User: A methionine, with its long, flexible, sulfur-bearing side chain, sits on a helix at this site on Rof, a transcriptional antiterminator from Gammaproteobacteria. How does a nanobody fit around it?

Target: MSSDYTPIACALHDEYEIAVMHLQPLHLCWKEVDGSRGEADVLPVDIEVKNGEEFLVVKLKQADAVKHIRLDRIVSHK

Starting nanobody: QVQLVESGGGLVQVGGSLRLSCVVSGSISTLLILGWYRQAPGKRREMVADIFLRGSTRYAGSVKGRFTISRDNAKKTSYLQMNNVKPEDTGVYYCRLMRIESYWGQGTQVTVSS

Predicted starting complex, target first:
């Protein structure tokens, strides 16, 4: 089955790389697979590539767990 | 668990060329920004070049047009092609992996002779 992943623009990807490098907190809004929306202040800790898809790996402010958010599902970041 | 190993340093004549390599190994799945820095005796370590995962590059003004950074993501390797070298390029060249914590290599000596 082919993936529905659409790579984001290089400039935006570079912004996420810089945020990870500096441990720059972001306020993210994203879409979940089930169509619901997530919104949180997060700490970006990695970018992961798996099976041709790219994910922002974040720590949620209130949890000791990481979440992997596919880059093309991020609606906004501040 | 992450190690960076530089190679390719040595003696090079003014106007000549040299290619440095940096291999990243260890428990890391995706490299992000890779960089080359250098330090001449008695000076602070300075940025030479960076390359993003998607290939965007940045260069210090003193090397722009003479040096080229590149990467091979499958080999987890970055390269610094040094052309038209000058005496001021002499120093120890360090590979850097830029993540939350920076990882540095041991350094490789480049000496430019006239």
């Amino acid at each position: 089955m082919s993936s529905d992943y659409t790579p984001i623009a290089c400039a935006l990807h570079d912004e996420y790389e810089i945020a990870v490098m500096h441990l720059q907190p972001l306020h993210l809004c994203w879409k979940e697979v089930d169509g619901s929306r997530g919104e949180a202040d997060v700490l970006p800790v990695d970018i992961e590539v798996k099976n041709g898809e790219e994910f922002l790996v974040v720590k949620l402010k209130q949890a000791d767990a990481v979440k992997h958010i596919r880059l093309d599902r991020i609606v906004s970041h501040k | 668990q992450v190690q960076l190993v530089e190679s390719g340093g040595g003696l090079v004549q003014v106007g000549g060329s040299l290619r440095l390599s940096c291999v990243v190994s260890g428990s890391i799945s995706t490299l992000l920004i890779l960089g080359w820095y250098r330090q001449a005796p008695g000076k602070r370590r300075e940025m030479v070049a960076d390359i993003f995962l998607r290939g965007s590059t940045r260069y210090a003004g003193s090397v722009k047009g003479r040096f080229t950074i590149s990467r091979d993501n499958a080999k987890k390797t970055s390269y610094l092609q040094m052309n038209n070298v000058k005496p001021e390029d002499t120093g120890v060249y360090y590979c850097r992996l830029m993540r939350i914590e920076s990882y540095w290599g041991q350094g490789t000596q480049v000496t430019v002779s006239s």

Expert: That is target M21, met by binder I33 and M98. The site continues along the helix past E17, D14 and H13, and onto strands carrying V45 to V49 and E54. Numbering is sequential along each chain, with no antibody scheme. All structures and outcomes here are computed, not measured.

User: The first trial makes T30→S/M98→Y in the binder. What happens?

Expert: It ranks about level, so the starting design remains the incumbent. In CDR1, T30 touches target I47 and hydrogen-bonds to the V49 backbone, while serine bonds to the I47 backbone instead. In CDR3, tyrosine takes over the contact with target M21. Similar interactions seem to replace the old ones.

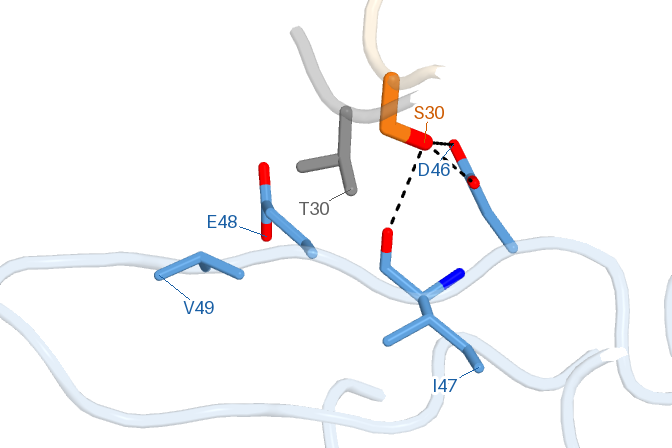
T30→S beside target D46 to V49, with the old side chain gray, the new one orange and target residues blue. These views use one predicted model apiece and draw its polar contacts as dashes; a bond that most other predictions lack is treated as absent in the text.

User: And S56→G/I100→L?

Expert: The modelled interface deteriorates, and the variant has no reliable placement. Glycine lacks the hydroxyl that CDR2's S56 offers target D14, and leucine reshapes the CDR3 contact with target L23. Either could matter.

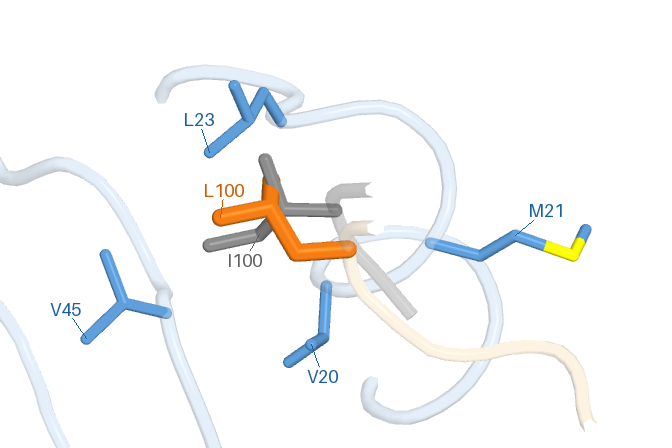
I100→L near target V20, M21, L23 and V45.

User: What about T30→V/R54→K?

Expert: This ranks higher and becomes the incumbent. Valine gives up threonine's hydrogen bond and rests against target V49, a suitable nonpolar partner. In CDR2, lysine loses arginine's bond to the target I8 backbone but keeps the contacts with C10 and H13 and the salt bridge to target E54. Those hydrogen bonds appear dispensable, though neither mutation can take the credit alone.

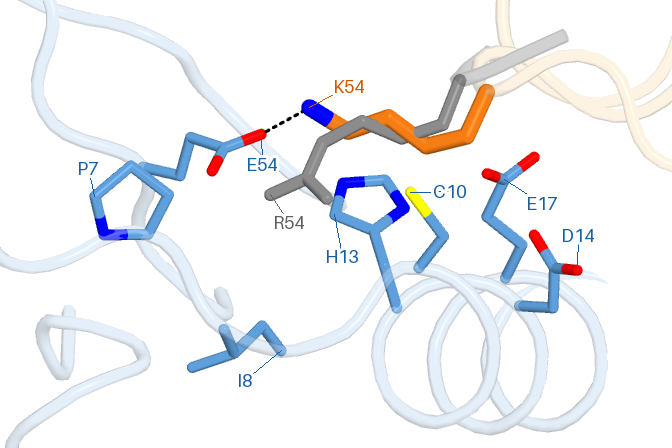
R54→K among target residues including I8, C10, H13 and E54.

User: How does I33→K fare?

Expert: It is predicted to bind worse. In the incumbent, CDR1's I33 lies against target E17, I18 and M21, whereas lysine retains only M21. Despite the nearby glutamate, this spot seems to prefer a branched hydrophobe to a positive charge.

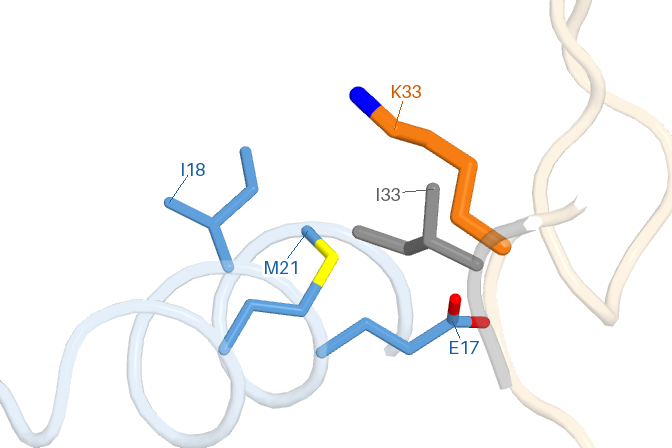
I33→K next to target E17, I18 and M21.

User: M98→R/R99→Q?

Expert: The variant ranks far lower, with no dependable pose. It puts a charge where M98 meets hydrophobic target M21 and removes R99's salt bridge to target D46. The two effects cannot be separated here.

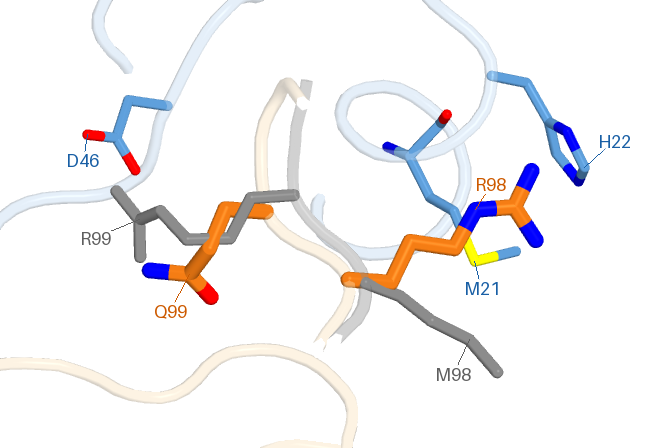
M98→R/R99→Q laid onto the earlier design's pose, near target M21, H22 and D46.

User: What does I100→S do?

Expert: The modelled interface improves, giving a new incumbent. Isoleucine touches target L23 and V45, and serine only L23. The contacts do not explain the gain, but a large hydrophobe is apparently unnecessary here.

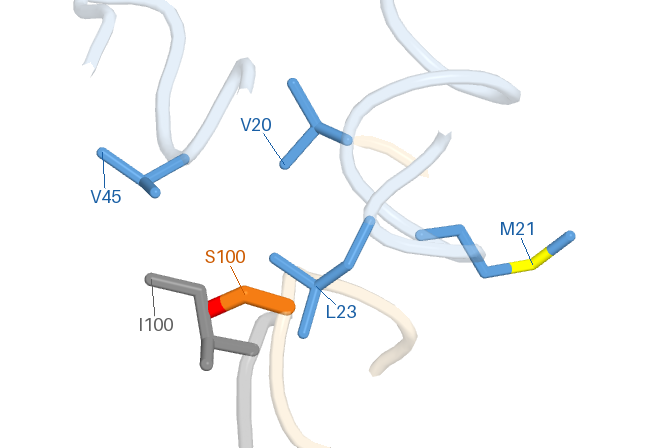
I100→S facing target V20, M21, L23 and V45.

User: And F52→Y?

Expert: Predicted binding is far worse, and the pose becomes uncertain. CDR2's F52 lies along the target helix, against D14, E17 and I18. Tyrosine adds only a hydroxyl, which suggests there is little room, or no suitable partner, for a polar group at the ring's tip.

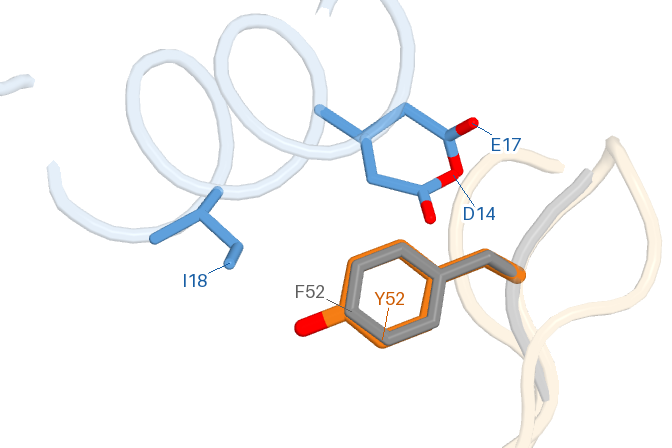
F52→Y laid onto the earlier design's pose, by target D14, E17 and I18.

User: How about L32→A/S100→I?

Expert: It ranks far lower and cannot be placed with confidence. Restoring I100 recreates the previous incumbent apart from L32→A, so alanine is the likely main cause. CDR1's L32 spans target V20 on the helix and I47 on a strand, a gap that a methyl group probably cannot fill.

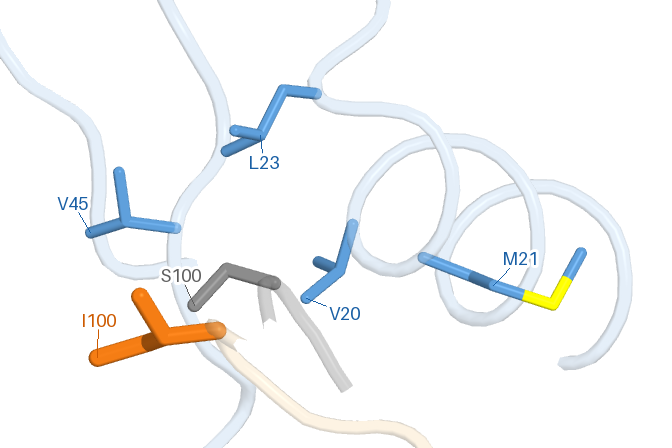
S100→I laid onto the earlier design's pose, near target V20, M21, L23 and V45.

User: F52→L/S100→D?

Expert: The modelled interface deteriorates sharply, leaving no trustworthy pose. Leucine removes the flat ring from target D14, E17 and I18, while aspartate brings a charge beside nonpolar target L23. Both are plausible costs.

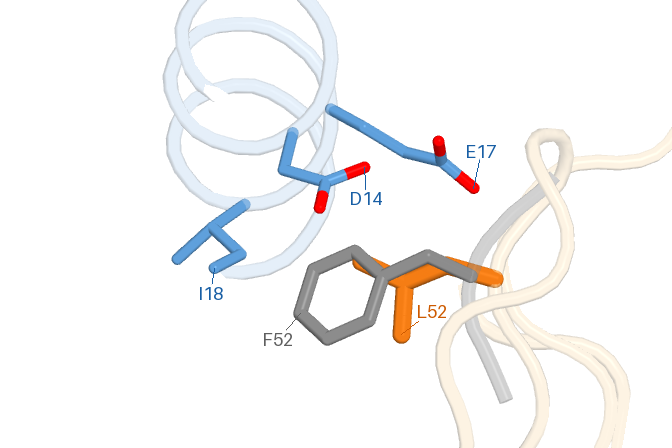
F52→L beside target D14, E17 and I18.

User: What comes of L53→R/R99→T?

Expert: The pair is predicted to bind better and becomes the incumbent. Like leucine, CDR2's new arginine touches target H13 and bonds through its backbone to E17, but it adds a hydrogen bond to H13 and a salt bridge to target E54. Threonine gives up the salt bridge to target D46 and only grazes V20 and M21, while binder V30 gains contact with target E48. R53's new bonds are a plausible explanation, though it is not tested alone.

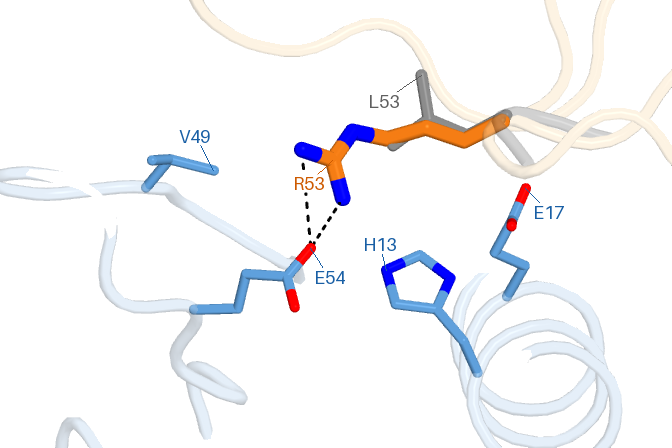
L53→R with target H13, E17, V49 and E54.

User: And S56→F/T99→S?

Expert: That ranks far lower, without a credible pose. Phenylalanine replaces the hydrogen bond to target D14 with nonpolar bulk, while serine trims a residue that hardly reaches the target. The first looks more disruptive, but that is an inference.

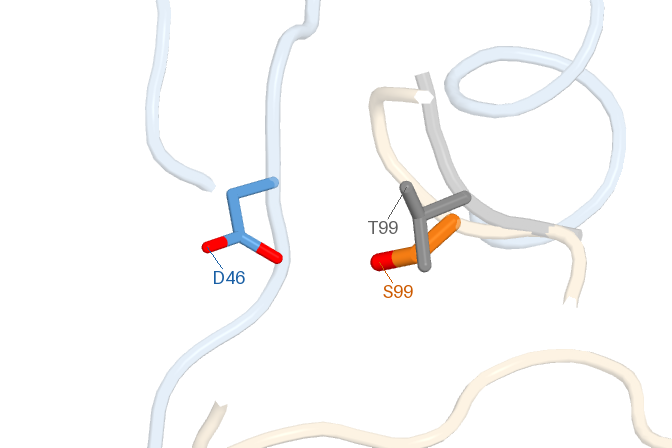
T99→S laid onto the earlier design's pose, near target D46.

User: R53→S/T99→V?

Expert: Binding is predicted to be much worse, and the placement is unreliable. Serine is too short and lacks the charge to reproduce R53's links to target H13 and E54. Valine removes threonine's hydroxyl near target V20 and M21, and may contribute too.

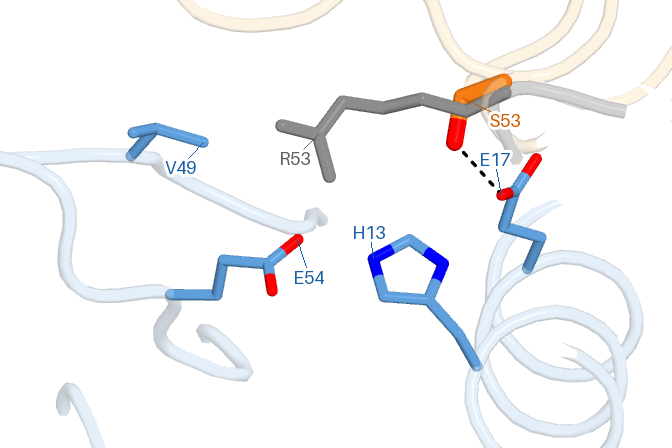
R53→S near target H13, E17, V49 and E54.

User: What about L32→F/F52→W?

Expert: The modelled interface deteriorates badly, and no pose is convincing. L32 now touches target E17 as well as V20 and I47, and F52 also borders E17. Enlarging both may crowd the helix, although either alone might be enough.

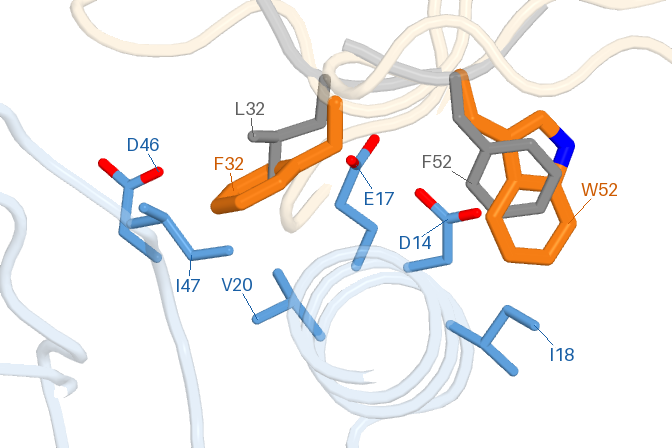
L32→F/F52→W laid onto the earlier design's pose, around target D14, E17, I18, V20, D46 and I47.

User: How does V30→G do?

Expert: It ranks lower. Valine sits against target E48 and V49, while glycine just brushes D46 and I47. Binder S29 gains a hydrogen bond to target D46, but R53 loses its hydrogen bond to H13 and salt bridge to target E54. A side chain at position 30 may therefore help position the neighboring loop.

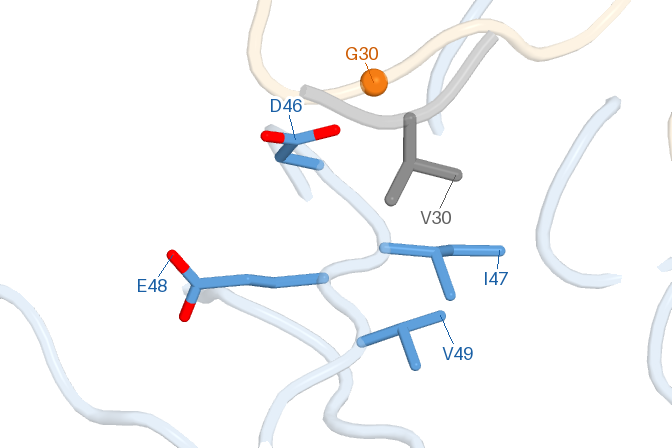
V30→G alongside target D46 to V49.

User: F52→L/S56→D?

Expert: This is predicted to bind far worse, with its pose in doubt. The ring against the target helix is gone again, and aspartate replaces a hydrogen-bond donor beside target D14, where like charges could repel. Neither effect is isolated.

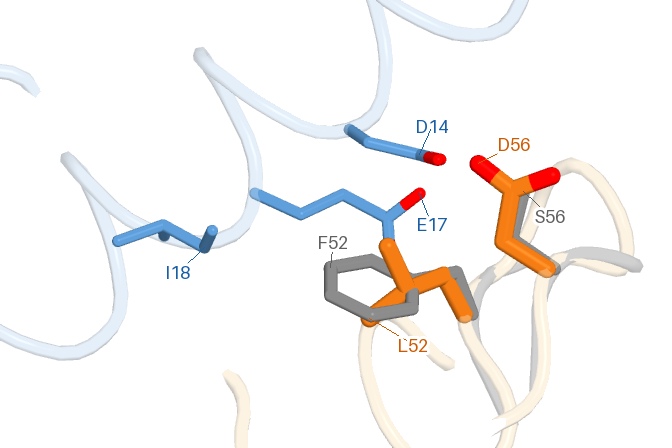
F52→L/S56→D laid onto the earlier design's pose, by target D14, E17 and I18.

User: And L32→G/S100→A?

Expert: It ranks far lower and has no secure placement. Glycine removes the side chain between target V20 and I47, echoing L32→A. Alanine drops the hydroxyl from S100, which now touches target L23 and V45, and its share of the loss is unknown.

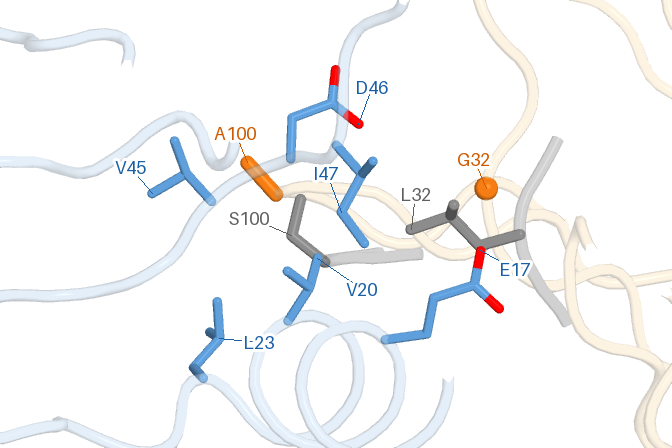
L32→G/S100→A near target E17, V20, L23, V45, D46 and I47.

User: Which design comes out best overall?

Expert: The incumbent carrying T30→V/L53→R/R54→K/R99→T/I100→S. It ranks far higher than the start, and its interface is predicted with confidence.

Final nanobody: QVQLVESGGGLVQVGGSLRLSCVVSGSISVLLILGWYRQAPGKRREMVADIFRKGSTRYAGSVKGRFTISRDNAKKTSYLQMNNVKPEDTGVYYCRLMTSESYWGQGTQVTVSS

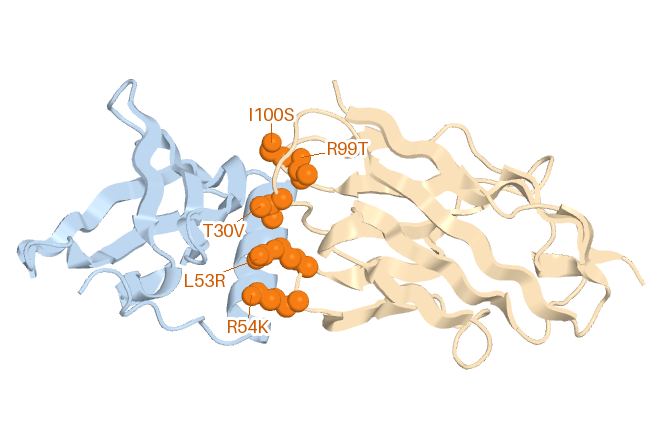
The final complex, with the target pale blue, the binder pale orange and side chains that differ from the start as orange spheres.

User: So what does this target want from a binder?

Expert: The predictions favor a closely fitted hydrophobic center: binder L32 between target V20 and I47, I33 against E17 and M21, and F52 along D14, E17 and I18, with M98 also covering M21. Around it, the favored design has positive R53 and K54 reaching target H13 and E54, S56 hydrogen-bonding to D14, and V30 against E48 and V49. Small polar residues suffice at binder positions 99 and 100, and the salt bridge to target D46 can be spared.

The predictions disfavor shrinking L32, putting lysine at 33, adding a hydroxyl to F52 and using glycine at 30. Other replacements at 52, any at 56, arginine at 98 and serine at 53 also call for caution, though that evidence comes only from paired mutations.